The starting design was a 69-residue minibinder that lay with its second and third helices, and the loop between them, against a CENP-V/GFA domain-containing protein from Hyphomicrobiales. All structures and binding outcomes described here were computed, and none came from an experiment.

Target sequence: MNGEKLHTGSCRCGLIGAEARADPILCSYCHCRDCRKQTGAPVMAFVGFREGDLAWLGQPQTWRSGGVERSFCGNCGSQIGYRDDQLPGEVYLSLGFMDAPENYPPTLHAFESRRLPFLHLDDDLPRYAGFSIGR

Starting binder sequence: NKRVMELKEQIIEAMIEYLKSGGDKKILDKIENLLDEFEDEMIRNIIHDYELMEFIGFAGEFIQKMRAQ

Predicted starting complex, target first:
Amino acid sequence: MNGEKLHTGSCRCGLIGAEARADPILCSYCHCRDCRKQTGAPVMAFVGFREGDLAWLGQPQTWRSGGVERSFCGNCGSQIGYRDDQLPGEVYLSLGFMDAPENYPPTLHAFESRRLPFLHLDDDLPRYAGFSIGR
Amino acid sequence: NKRVMELKEQIIEAMIEYLKSGGDKKILDKIENLLDEFEDEMIRNIIHDYELMEFIGFAGEFIQKMRAQ
């Protein structure tokens, strides 16, 4: 899993997949309300890649919300990716889309100030009240 | 968006109310309800504004810190 490893992800039904031979640029938690509404989960985790490092199998459907584009599988509903126009060239895949999600432990918490009070994550990671960058 | 800015003002006013009350924790619940509505309004109106999202972090941190006291 180290060095020149192949990183792969797939949607629930297998019609959409992604591969990367370069390591991710960021693995993070996000506790914001938007992520919770989008996923139905108490917290989101992302695995970020340079867009140029990704090769796709199939074509995800997309939903654009202002300067943000979210992608999903139109057949099974799996959430796949997130792009922000203010972060050009970066694609953030859902941790659950990765085939071996255990290899992508988050390294920080974004919007930790919005964490649900019953969700306890016992780690020493940096915790940002809002965005992890642009402080 | 006028409604989003009105909610921001209401959150700030409720923070001041909390401080003037000497720490009435029921006011923190009011602030959180307003913050939830603020986020919902941003989502519904497709608003992705970094300054407003930074405000979400600020208000959330205020609530967290005041509840821990």

Helix 2 presented Glu32, Asp36, Glu39 and Asp40 to a basic patch formed by target Arg33 and Arg114. In the binder's loop, Ile46 rested on target Ser65, while His48 met target Val68 and Asp84. Helix 3 set Tyr50, Met53 and Ile56 against the aromatic surface of target Phe111 and Phe131, and ran past target Ser113.

The first variant, Gly60→Asn, was predicted to bind far worse than the starting design. Gly60 had only grazed target Ser113 and Arg114, and with asparagine there the binder could not be placed reliably. Helix 3 may pass too close to the target here to admit a larger residue.

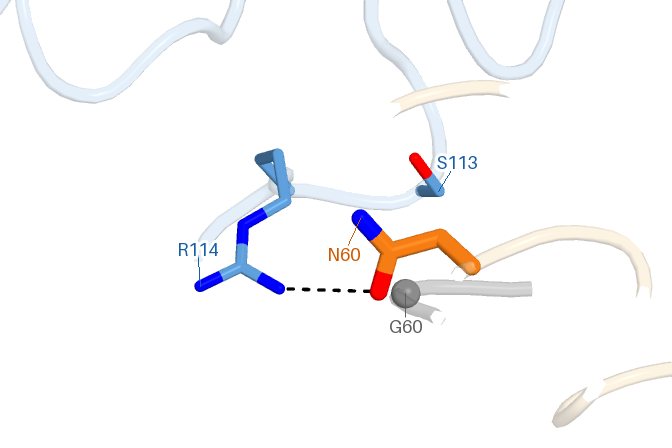
Gly60→Asn is shown beside target Ser113 and Arg114, with the old residue in gray, the new side chain in orange and the target's residues in blue. Throughout, dashed lines are the polar contacts of just the one model drawn; only those that persist from model to model count as bonds in the text.

Pairing Tyr50→His with Glu61→Asp left predicted binding essentially unchanged. Histidine retained tyrosine's packing against target Gln86 and Phe131 and added hydrogen bonds to Asp84 and Gln86, while aspartate touched target Ala129 as glutamate had. Neither swap was kept.

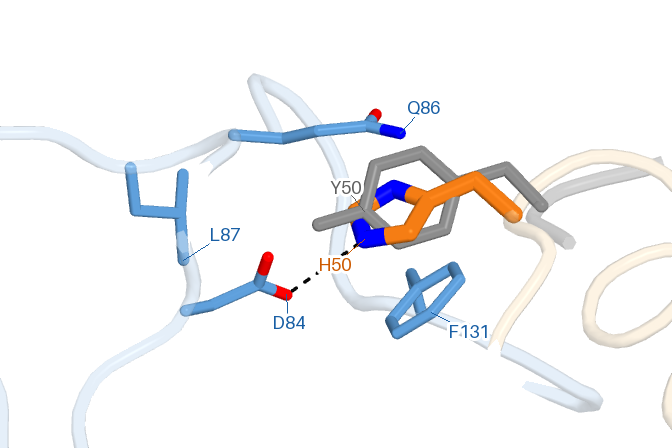
Tyr50→His is shown with target Asp84, Gln86, Leu87 and Phe131.

With Tyr50→Arg, predicted binding improved, and this variant became the current lead. Arginine stayed against target Phe131 and hydrogen-bonded to the backbone of target Arg135. Its long reach apparently outweighed the loss of packing on target Gln86 and of the bond between binder His48 and target Asp84.

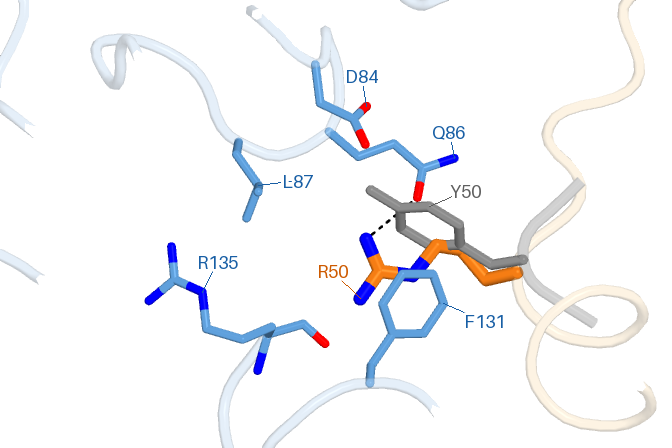
Tyr50→Arg is shown among target Asp84, Gln86, Phe131 and Arg135.

Glu61→Pro was expected to hurt severely. Glutamate had rested on target Ala129, whereas the proline variant had no dependable binding mode. Proline lacks the backbone amide hydrogen that a helix uses, so it probably distorted helix 3 in a way the earlier aspartate had not.

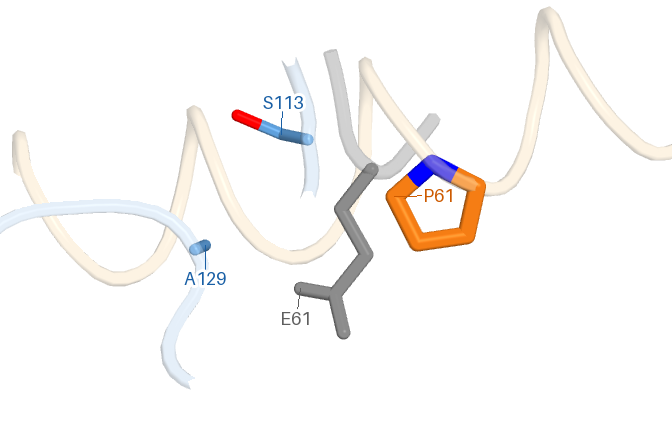
Glu61→Pro is shown near target Ser113 and Ala129.

The Glu39→Asp variant was predicted to bind much more weakly. Glu39 had formed a salt bridge with target Arg114, lain against target Arg33 and hydrogen-bonded to its backbone. Aspartate kept the charge but gave no convincing complex, suggesting that glutamate's extra length mattered.

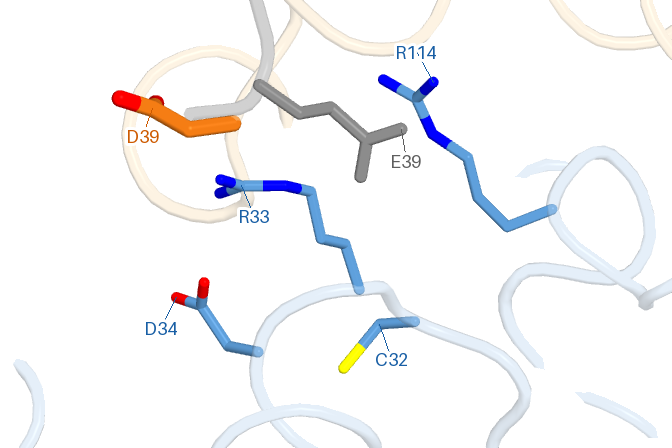
Glu39→Asp is shown with target Arg33, Asp34 and Arg114.

Together, Leu35→Asp and Gly57→Val sharply reduced predicted binding. Leu35 had leaned on target Arg114, and the Gly57 backbone had hydrogen-bonded to target Ser113. The variant's placement was uncertain, and the pair did not reveal how much each swap contributed.

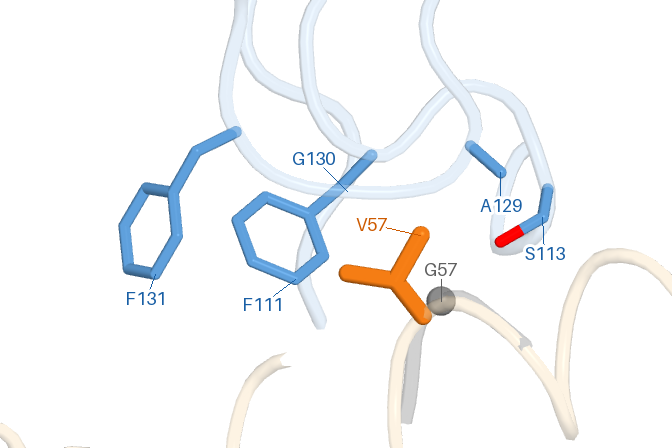
Gly57→Val is shown near target Phe111, Ser113 and Phe131, with the variant overlaid on the earlier design's pose.

Gly57→Val alone was also predicted to bind far worse, again without a trustworthy placement. Valine's branched side chain probably prevented the close backbone approach to target Ser113. This swap was enough to account for the previous result, leaving the effect of Leu35→Asp unknown.

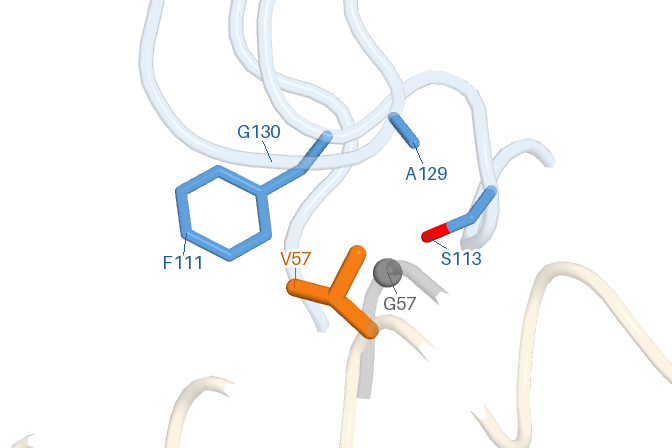
Gly57→Val is shown with target Phe111, Ser113, Ala129 and Gly130.

Predicted binding fell steeply with Ile56→Glu. Isoleucine had touched both target Phe111 and Arg114, but glutamate kept only Phe111, and binder Glu39 and Asp40 lost contacts with target Arg33. Burying a carboxylate against an aromatic ring was probably costly, particularly as it formed no salt bridge with the nearby arginines.

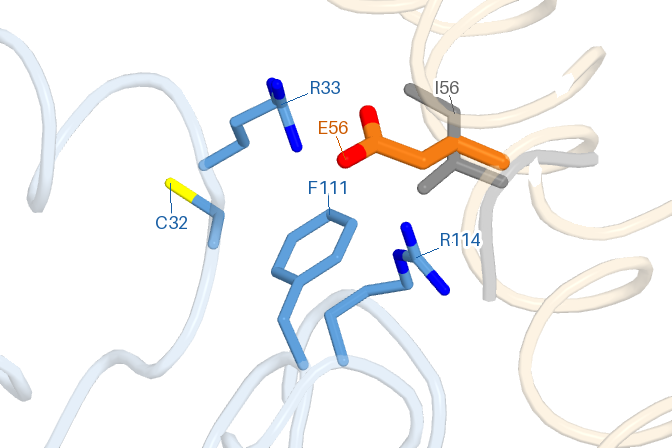
Ile56→Glu is shown among target Arg33, Phe111 and Arg114.

Gly60→Trp was expected to hurt greatly. Tryptophan lay against target Arg114, which glycine had scarcely reached, and binder Ile43, His48 and Arg50 gained contacts. However, binder Leu35 left Arg114, and Asp36 lost its packing and salt bridge with target Arg33. As with asparagine, added bulk here seemed incompatible with the original fit.

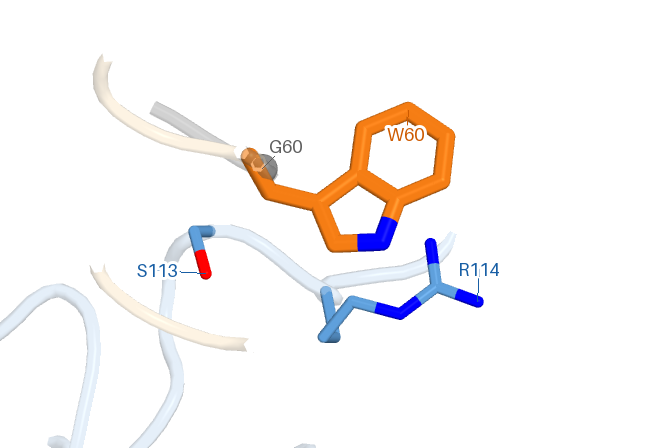
Gly60→Trp is shown beside target Ser113 and Arg114.

The Arg50→Asn variant was predicted to bind more weakly than the current lead. The shorter side chain touched and hydrogen-bonded to target Gln86 but gave up Phe131 and Arg135. Binder Glu54 also left Phe131, and Gly57 lost its bond to target Ser113. New hydrogen bonds from binder His48 and Glu54 to target Asp84 and Ser132, respectively, apparently did not compensate.

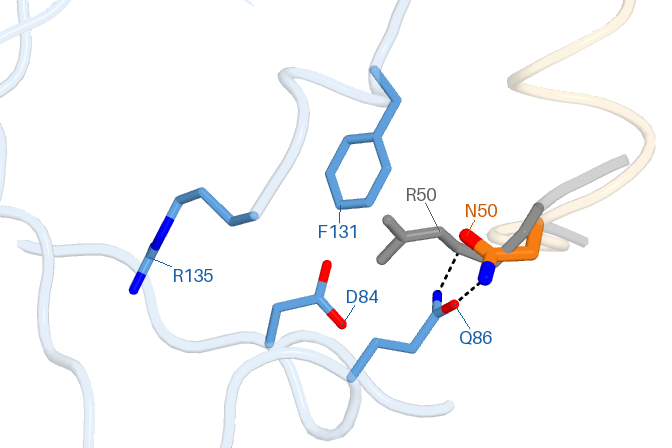
Arg50→Asn is shown with target Asp84, Gln86, Phe131 and Arg135.

A variant combining Asp36→Asn and His48→Tyr was predicted to bind more tightly and became the current lead, retaining Arg50. Asn36 replaced aspartate's salt bridges to target Arg33 and Arg114 with hydrogen bonds. Tyr48 kept histidine's contact with target Val68, extended to Ser65 and hydrogen-bonded to target Asp34. Elsewhere, binder Glu32 gained a salt bridge with Arg114, while Glu39 lost its bond to the Arg33 backbone. The larger ring offered a plausible explanation, but neither swap was tried alone.

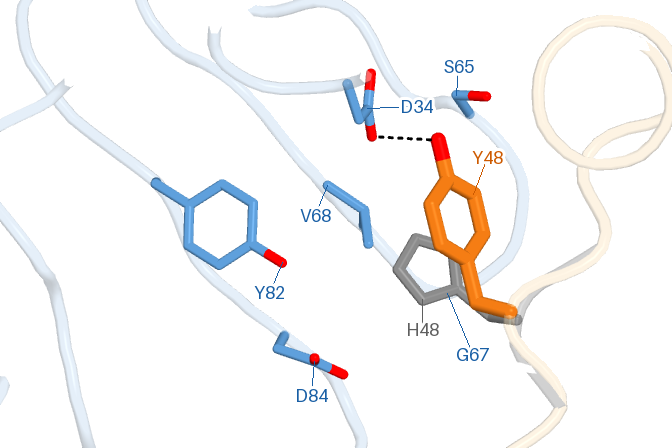
His48→Tyr is shown among target Asp34, Ser65, Val68 and Asp84.

Ile56→Leu reduced predicted binding. Both isomers packed against target Phe111 and Arg114, so the local contacts did not explain the difference. The altered branching may have nudged helix 2, where Glu32 lost its salt bridge to target Arg114 even as Glu39 and Ile43 gained contacts with target Arg33.

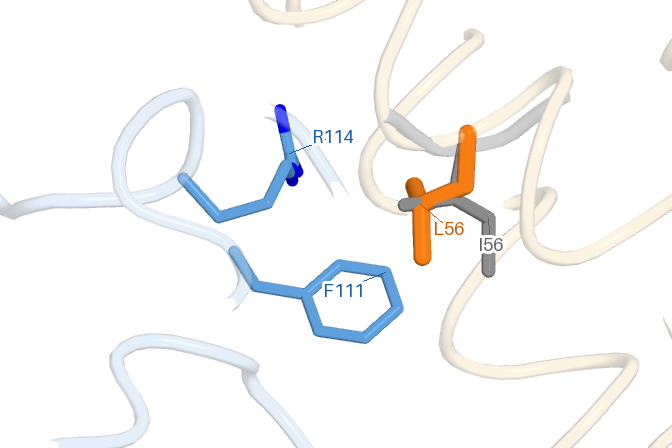
Ile56→Leu is shown against target Phe111 and Arg114.

With Gln64→Arg, the design was predicted to bind worse. Glutamine had hydrogen-bonded to both the backbone and side chain of target Glu112 and rested on Ser113. Arginine merely brushed Glu112, suggesting that a well-placed amide was worth more than a complementary charge.

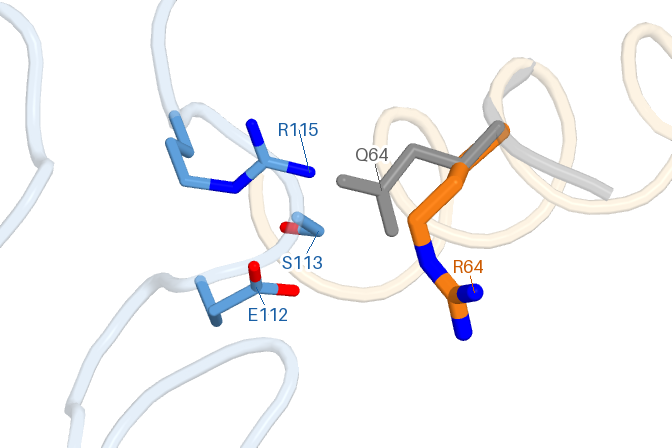
Gln64→Arg is shown with target Glu112, Ser113 and Arg115.

Leu35→Pro was expected to hurt badly. Leucine had packed against target Arg114, and no reliable complex emerged with proline. The swap probably both removed that packing and disturbed helix 2.

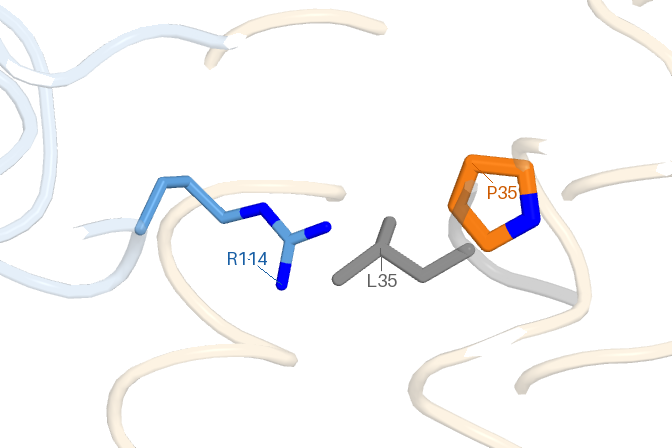
Leu35→Pro is shown near target Arg114, with the variant superimposed on the earlier design's pose.

The Ile46→Gly variant was predicted to bind far better and became the current lead. Isoleucine had pressed on target Ser65, whereas glycine only skimmed Ser65 and Gly66, so contacts at this position did not account for the gain. Glycine may have relieved crowding or allowed a more favorable loop conformation.

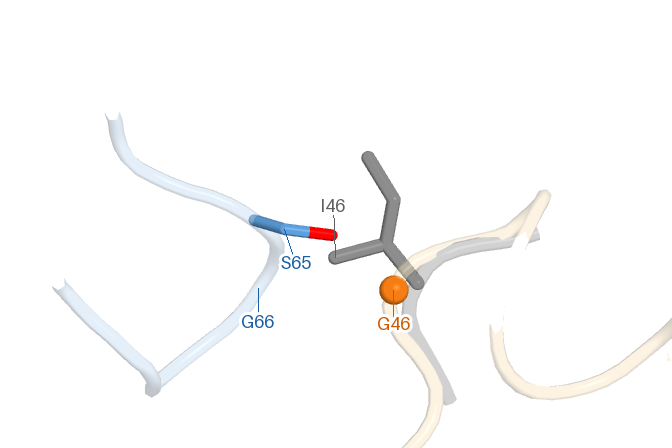
Ile46→Gly is shown beside target Ser65 and Gly66.

Combining Glu32→Gln with Asp40→Gln weakened predicted binding. Glu32 and Asp40 had formed salt bridges with target Arg114 and Arg33, respectively, and the neutral glutamines made only glancing contact. Binder Glu39 gained a salt bridge to Arg33, and Ile43 packed against the same arginine. The lost charge was a likely cause, though the two swaps could not be separated.

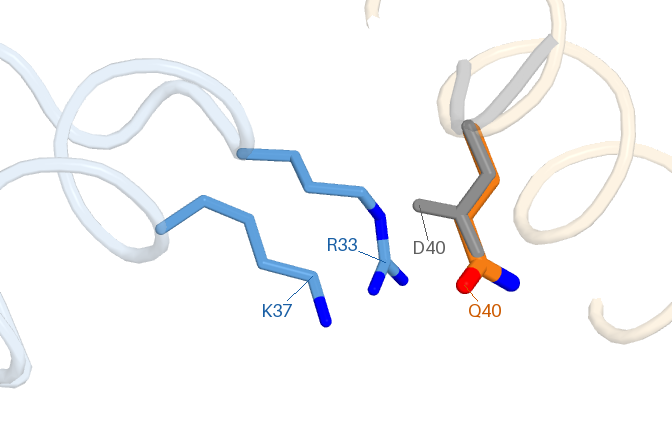
Asp40→Gln is shown with target Arg33 and Lys37.

The best design overall carried Asp36→Asn, Ile46→Gly, His48→Tyr and Tyr50→Arg. It was predicted to bind far better than the starting design, and its interface was modelled with confidence.

Final binder sequence: NKRVMELKEQIIEAMIEYLKSGGDKKILDKIENLLNEFEDEMIRNGIYDRELMEFIGFAGEFIQKMRAQ

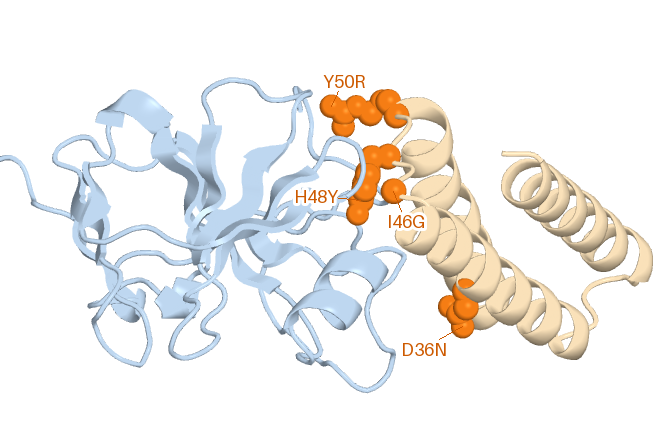
The whole final complex is shown with the target in pale blue, the binder in pale orange and the side chains that differ from the start as orange spheres.

Taken together, the predictions favored a binder that met target Arg33 and Arg114 with an acidic helix, keeping the full length of Glu39 and the Glu32 and Asp40 pair. In the binder's loop they favored glycine at 46 and, alongside Asn36, tyrosine at 48. On helix 3, nonpolar Met53 and Ile56 covered the target's aromatic patch, with isoleucine preferred at 56 even to leucine. A long arginine at 50 suited target Phe131 and the Arg135 backbone, and glutamine at 64 suited target Glu112. The predictions argued against enlarging binder Gly57 or Gly60, placing an acid at 56, or introducing proline within either contacting helix.